Interviewer: The target is a FeoB small GTPase domain-containing protein from Bacillales.

Target sequence: MTQSYCILGNPNVGKTSLFNALTGSYEYIGNWSGVTVEKKVGKLKDNVGDLVDLPGIYDLSPISKDETVVTDYLMSTSFTGMINIIDACQLKRNLNLTIQLMELNKPTIIGLNM

Starting minibinder sequence: MTEEEKRKIAEKVVEIYKEYGYDPKEDGDGYESYEEYEEDVFERLSNISEDNLENLKELLELIKENKDNKKFYILRSR

Structure prediction before any mutation:
């Protein structure tokens, strides 16, 4: 069974740079089904599995297209765990999302950028 | 984790926000006070697993102890 991780956080927390550092090759670049929101899936190095690059969001309320994509994915998709990137420069917004993600009770790796 | 321990986690969240200059009245997030925000956090912690509560504790300690350090930290769930 292939392991699958998703990476998420607030916009502009350095998520793209970390995604590129963690992946060795792209499996897919396109849009999420039915919306004009970019979707990237990469192969994690050392054949660990896939990494799904979720849109940057501030919370799990499905108001925007980006929030809807993330919320639908987290509620409907089976994945091994989440990588949550946090930027201490806007800590309140970042921690709010992190607490929401923790309520899902899925394995989570936290990247803290001080 | 006991309810008292969860309360201390919520208190720590508010303490850190105060240190970072957050004011619920000024920042417009719908809270009337720090105490109201703390209560909201406390109640939400009841929905969080023990492993994630420990991760949150460690995260808050790292944030508080390293406010002036420009570093990247990784916390893994166990």
């Amino acid at each position: 069974m292939t392991q699958s991780y998703c990476i998420l956080g607030n916009p502009n927390v350095g998520k793209t740079s970390l995604f590129n550092a963690l992946t060795g090759s792209y499996e897919y670049i396109g849009n999420w089904s039915g919306v004009t929101v970019e979707k990237k899936v990469g192969k994690l190095k050392d054949n660990v599995g896939d990494l799904v690059d979720l849109p940057g969001i501030y919370d799990l309320s499905p108001i925007s297209k980006d929030e809807t994509v993330v919320t639908d994915y987290l509620m409907s998709t089976s994945f091994t765990g989440m990588i949550n990137i946090i930027d201490a420069c806007q800590l309140k917004r970042n921690l709010n999302l992190t607490i929401q993600l923790m309520e899902l009770n899925k394995p989570t790796i936290i990247g803290l950028n001080m | 984790m006991t309810e008292e321990e969860k309360r201390k986690i919520a208190e720590k969240v508010v303490e850190i926000y105060k240190e970072y200059g957050y004011d619920p009245k000024e920042d417009g997030d719908g809270y009337e006070s720090y105490e109201e925000y703390e209560e909201d956090v406390f109640e939400r912690l009841s929905n969080i697993s023990e492993d994630n509560l420990e991760n949150l504790k460690e995260l808050l300690e790292l944030i508080k102890e390293n406010k002036d350090n420009k570093k990247f930290y990784i916390l893994r769930s166990r």

Designer: All structures and binding effects here are computed, and only experiments could confirm them.

Interviewer: What does S49N do to the binder in the first round?

Designer: Predicted binding is stronger. Serine in this loop hydrogen-bonds to target N105 through both backbone and side chain. Asparagine keeps those bonds and also rests against N105, so its extra bulk may help. Nearby, binder N47 gains packing and a hydrogen bond with target E103, while binder Y17 loses its bond to the backbone of target K92. This becomes the template, the design that further edits build on.

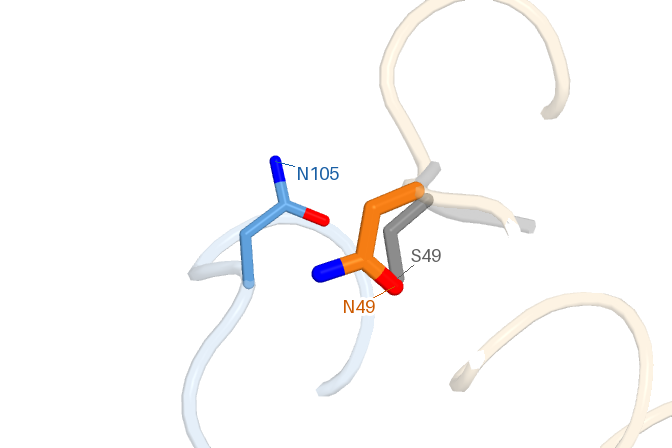
S49N beside target N105, with the old side chain in gray, the new one in orange and the target in blue. The close-ups each come from a single predicted structure, whose polar contacts are dashed; the text counts only contacts that most of the models share.

Interviewer: How does V13F+I63L compare?

Designer: Predicted binding is essentially unchanged, so the template stays. In binder helix 1, V13 only grazes target L95, whereas the larger phenylalanine lies against L95 and I99. In helix 3, either residue at 63 meets target L91 and L112. Other contacts form too, but binder D29 loses its salt bridge to target K92, and binder N47 lets go of target E103. The gains and losses may cancel.

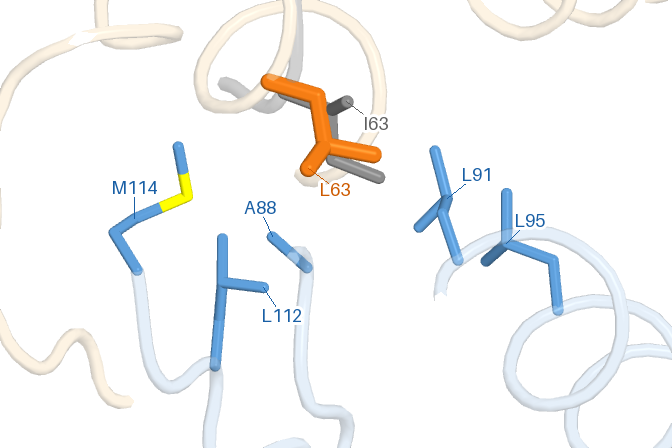
I63L with target A88, L91, L95, L112 and M114.

Interviewer: What about R44N?

Designer: It is predicted to diminish binding. R44, in binder helix 2, forms a salt bridge with target E103, which the shorter, neutral asparagine hardly reaches. Binder N47 also loses its hydrogen bond to that glutamate. Although binder Y17 regains its bond to target K92, the lost charge pairing probably matters more. R44 stays.

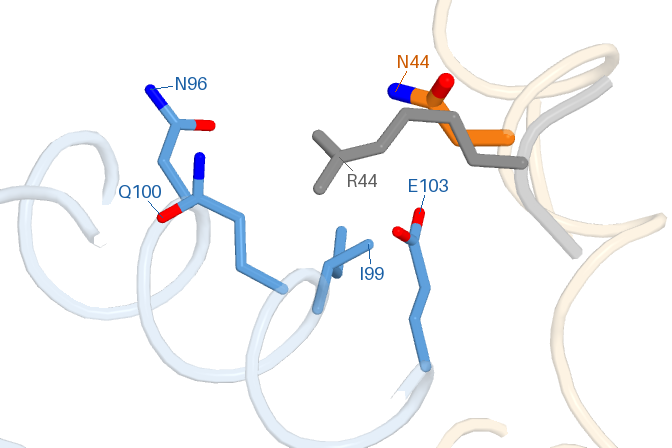
R44N with target N96, I99, Q100 and E103.

Interviewer: And L62V?

Designer: Predicted affinity is higher. L62 in binder helix 3 only brushes target L112, while valine, though smaller, settles against it. Binder L75 also gains packing with target I110, though binder S77 loses a backbone bond to target T108. The compact side chain may let these hydrophobic surfaces fit more closely. V62 joins the template.

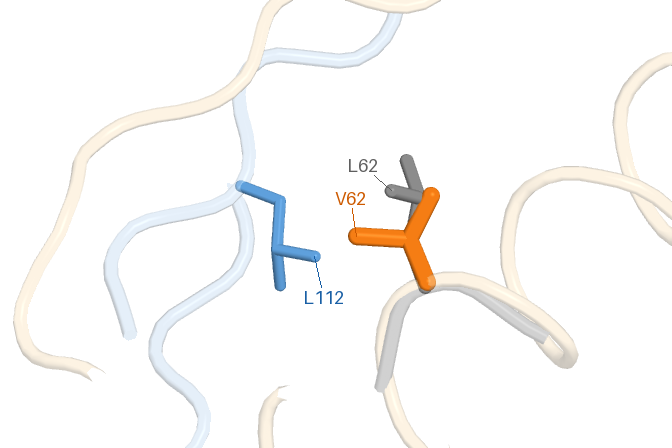
L62V next to target L112.

Interviewer: What happens with Y17Q?

Designer: Predicted binding is improved, and the edit is kept. Tyrosine in binder helix 1 lies against target K92 and L95. Glutamine preserves both contacts and adds a hydrogen bond to that lysine's backbone, while binder V13 now meets target I99. Tyrosine makes such a bond in some earlier designs, so the benefit may also come from the fit of a slimmer, more flexible side chain.

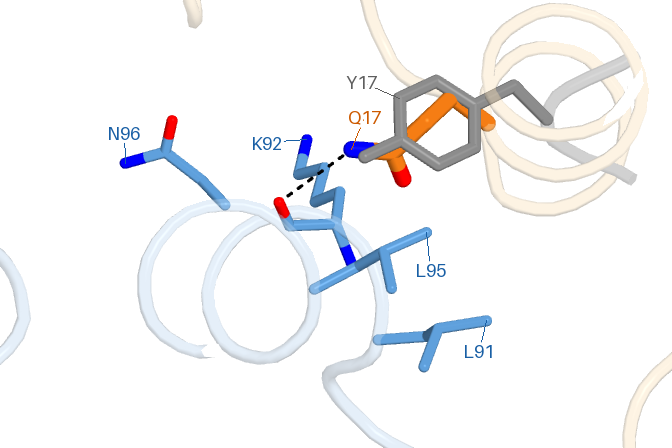
Y17Q with target L91, K92, L95 and N96.

Interviewer: How does the round with Y37K+N55L go?

Designer: The pair is predicted to boost binding. In binder helix 2, Y37 has no lasting target contact, but lysine hydrogen-bonds to target N96. In helix 3, N55 touches target M102 and bonds to the backbone of T108. Leucine gives up that bond and nestles against target M102, T108 and I110, a largely nonpolar patch that plausibly suits it.

Elsewhere, binder I16, G21 and R44 gain contacts, while D27, L59 and L60 lose some packing. Both edits enter the template, and neither can be credited alone.

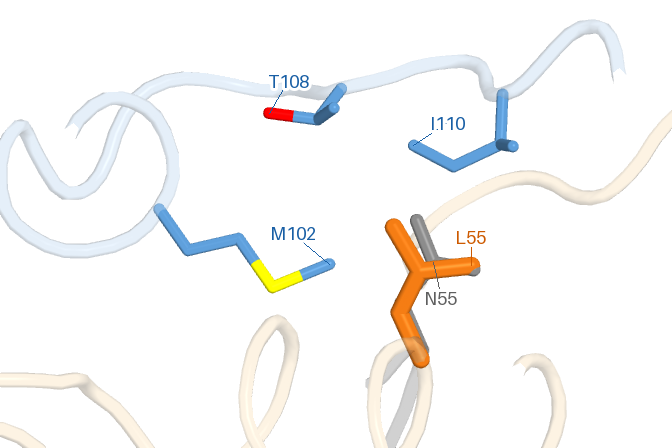
N55L with target M102, T108 and I110.

Interviewer: What does N69D do?

Designer: Predicted affinity is about the same. This binder loop position only skims target M114 with either residue, so the added negative charge has no evident partner. The template keeps N69.

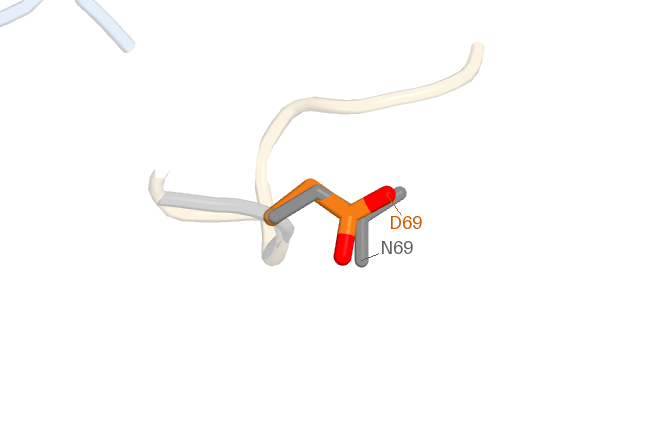
N69D, with no target residue close enough to draw.

Interviewer: And K12R?

Designer: Predicted binding holds level. Both side chains are positive, and neither keeps contact with the target from this spot in binder helix 1. The edit is dropped.

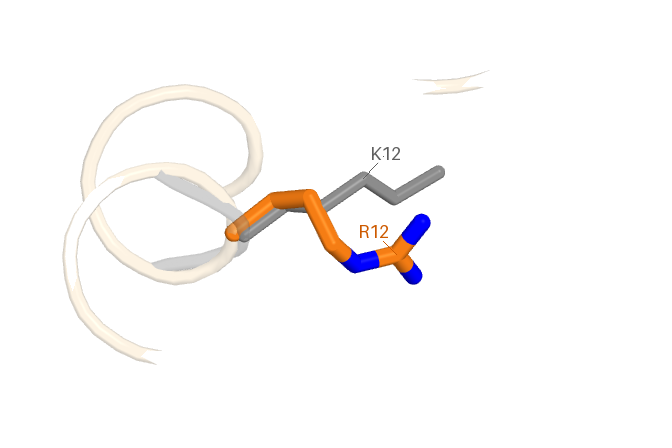
A close-up of K12R on the binder.

Interviewer: What comes of E32K+K71G?

Designer: There is no real change in predicted binding, and neither edit is kept. Binder loop position 32 makes no lasting target contact with either charge. Loop residue K71 bonds to target M114 backbone to backbone, which glycine can also do.

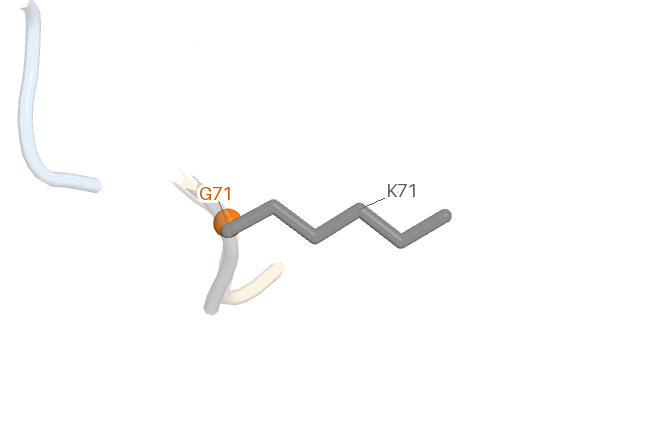
K71G, from the pair E32K+K71G.

Interviewer: And E32K by itself?

Designer: Predicted affinity again matches the template's. Binder K70 picks up packing with target M114, but position 32 itself stays out of the interface. E32 remains.

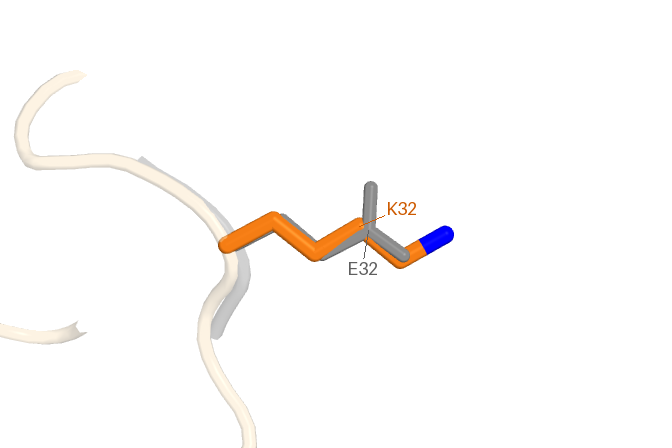
A close-up of E32K on the binder.

Interviewer: How about K57L+K71G?

Designer: Predicted binding is effectively unchanged. Neither lysine nor leucine at 57 in binder helix 3 engages the target, so the new hydrophobic group has no target surface to cover. G71 again keeps the backbone bond to target M114. The template stands.

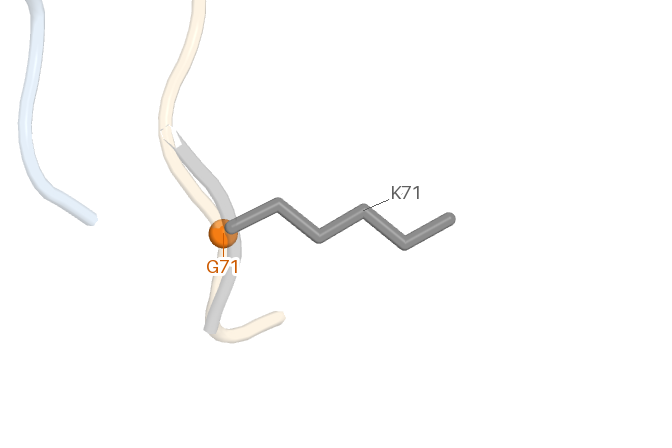
K71G, from the pair K57L+K71G.

Interviewer: What does K64E+N69D give?

Designer: Much the same predicted affinity, so the pair is set aside. The charge reversal in binder helix 3 falls outside the interface, and position 69 still only grazes target M114. Binder Q17 loses packing with target L95, and binder G21 its bond to target K92, at no apparent cost.

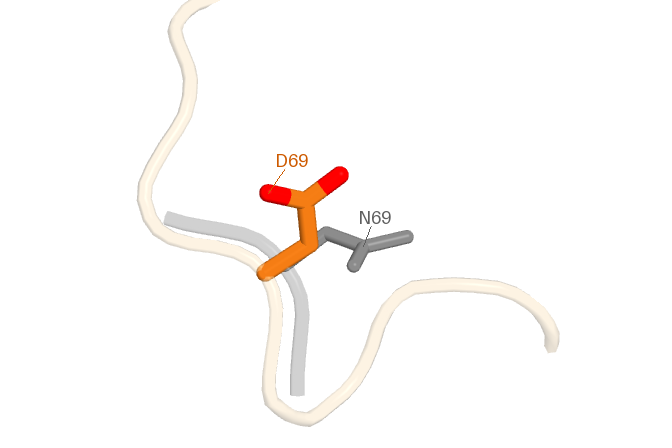
N69D, from the pair K64E+N69D.

Interviewer: And K71G alone?

Designer: It leaves predicted binding where it is. The backbone bond to target M114 persists, and binder L60 regains contact with target L95. The lysine side chain seems dispensable, but removing it offers no advantage, so K71 stays.

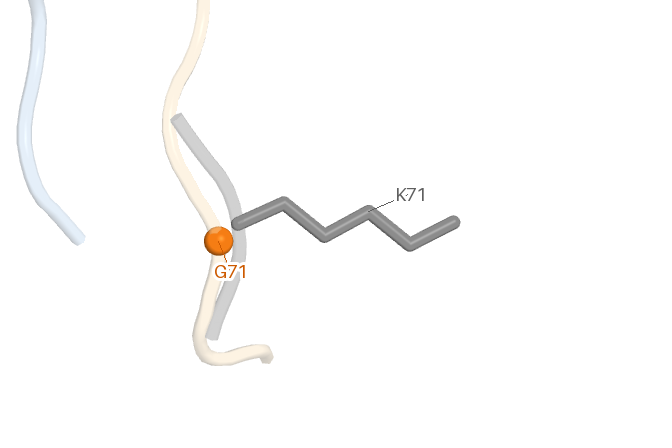
A close-up of K71G as a single edit.

Interviewer: What about K70A?

Designer: Predicted binding is far weaker, and the edit is rejected. In the template, this binder loop lysine only brushes target M114. With alanine, the binder is modelled in a different placement, where A70 lightly touches target M102 and T108. Lysine may help favor the original arrangement, but its slight contact doesn't explain so large a loss.

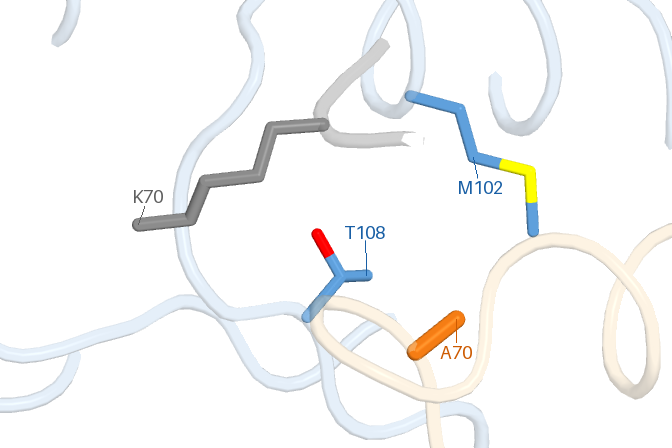
K70A with target M102 and T108, the old binder overlaid on the new placement.

Interviewer: How does E3K fare?

Designer: Predicted affinity is similar. Neither residue holds the target from this early position in binder helix 1. Binder N49 gains a side-chain hydrogen bond to target N105 without evident benefit, and the template keeps E3.

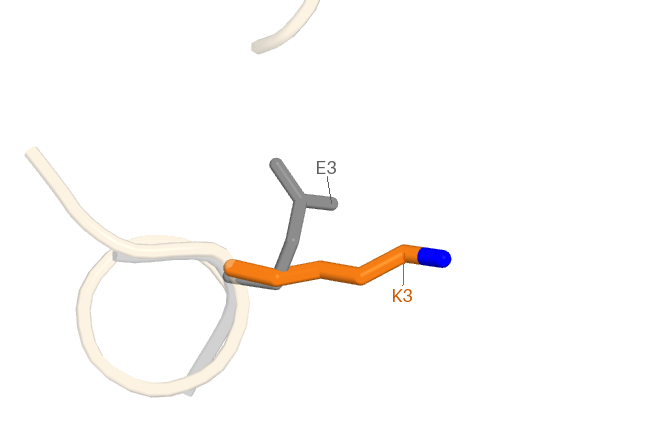
A close-up of E3K on the binder.

Interviewer: And E11K?

Designer: Predicted binding is about unchanged. This charge reversal in binder helix 1 also has no stable target contact before or after, and it isn't carried forward.

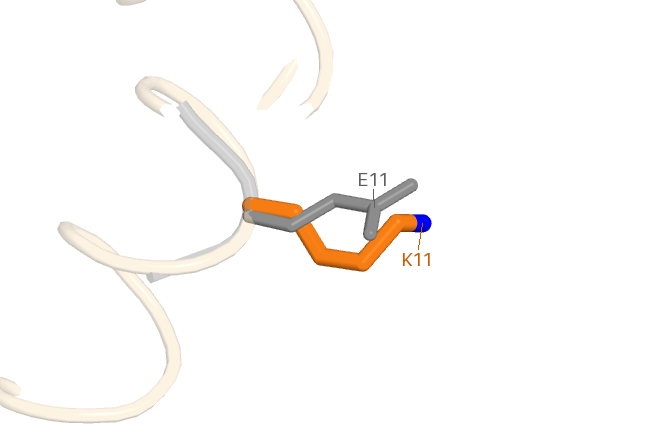
A close-up of E11K on the binder.

Interviewer: What happens with N49D?

Designer: Predicted binding is comparable, so N49 stays. Aspartate retains the binder loop's backbone bond and packing with target N105, and binder L60 touches target L95 again. Since aspartate and asparagine are similar in shape, size may matter more than charge here.

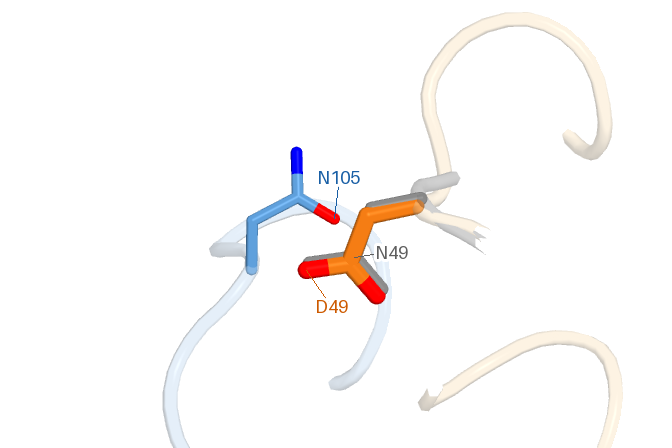
N49D beside target N105.

Interviewer: And K71T?

Designer: Predicted affinity holds steady, and the edit is left out. Like lysine and glycine, threonine supplies the backbone bond to target M114, which suggests that the main chain does the work at this binder position.

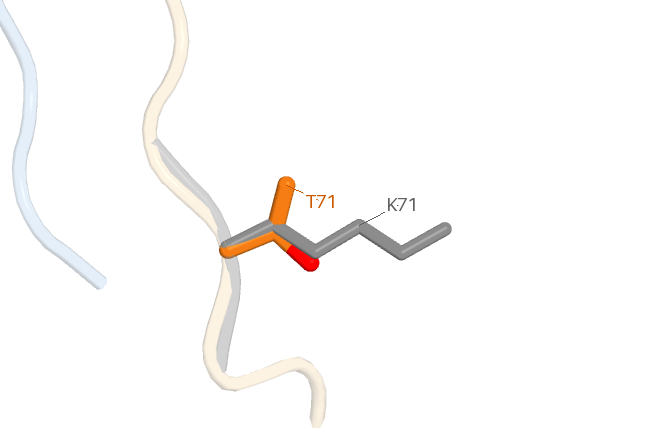
A close-up of K71T on the binder.

Interviewer: Which design is best overall?

Designer: The template carrying Y17Q+Y37K+S49N+N55L+L62V. Its predicted binding is far stronger than the starting design's, and its interface is modelled with confidence.

Final sequence: MTEEEKRKIAEKVVEIQKEYGYDPKEDGDGYESYEEKEEDVFERLSNINEDNLELLKELLEVIKENKDNKKFYILRSR

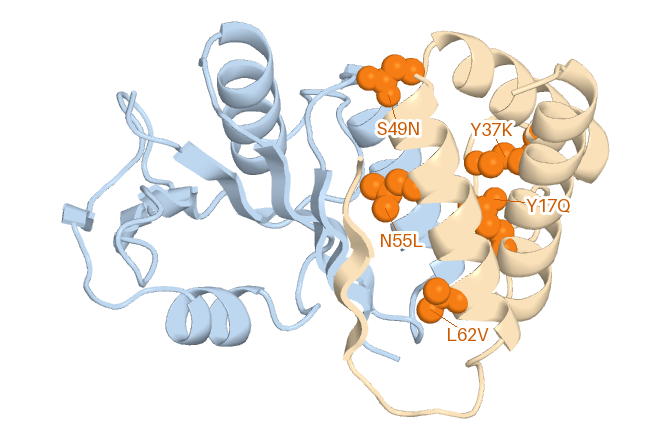
The final complex, with the target in pale blue, the binder in pale orange and the changed side chains as orange spheres.

Interviewer: What does this target want from a binder?

Designer: The predictions favor well-fitted hydrophobic side chains over its nonpolar surface. Binder V13, I16 and Y20 cover target I99, L95 and L91, while binder I48, L55, L56, L59 and I63 together cover target M102, I110, I86 and L112. Valine is preferred to leucine at binder 62, so more bulk isn't automatically useful. The backbone of binder 71, 73, 75 and 77 pairs with target M114, L112, I110 and T108, with aromatic binder F72 and Y73 packed alongside.

Around that core, they favor polar side chains that reach a partner: binder R44 for target E103, binder Q17 and D27 for target K92, and asparagine or aspartate at binder 49 for target N105. Binder K37 meets target N96, though its benefit is seen only together with L55.

They argue against swapping binder R44 for a short neutral residue or trimming K70 to alanine, and they show no gain from changing charges away from the interface.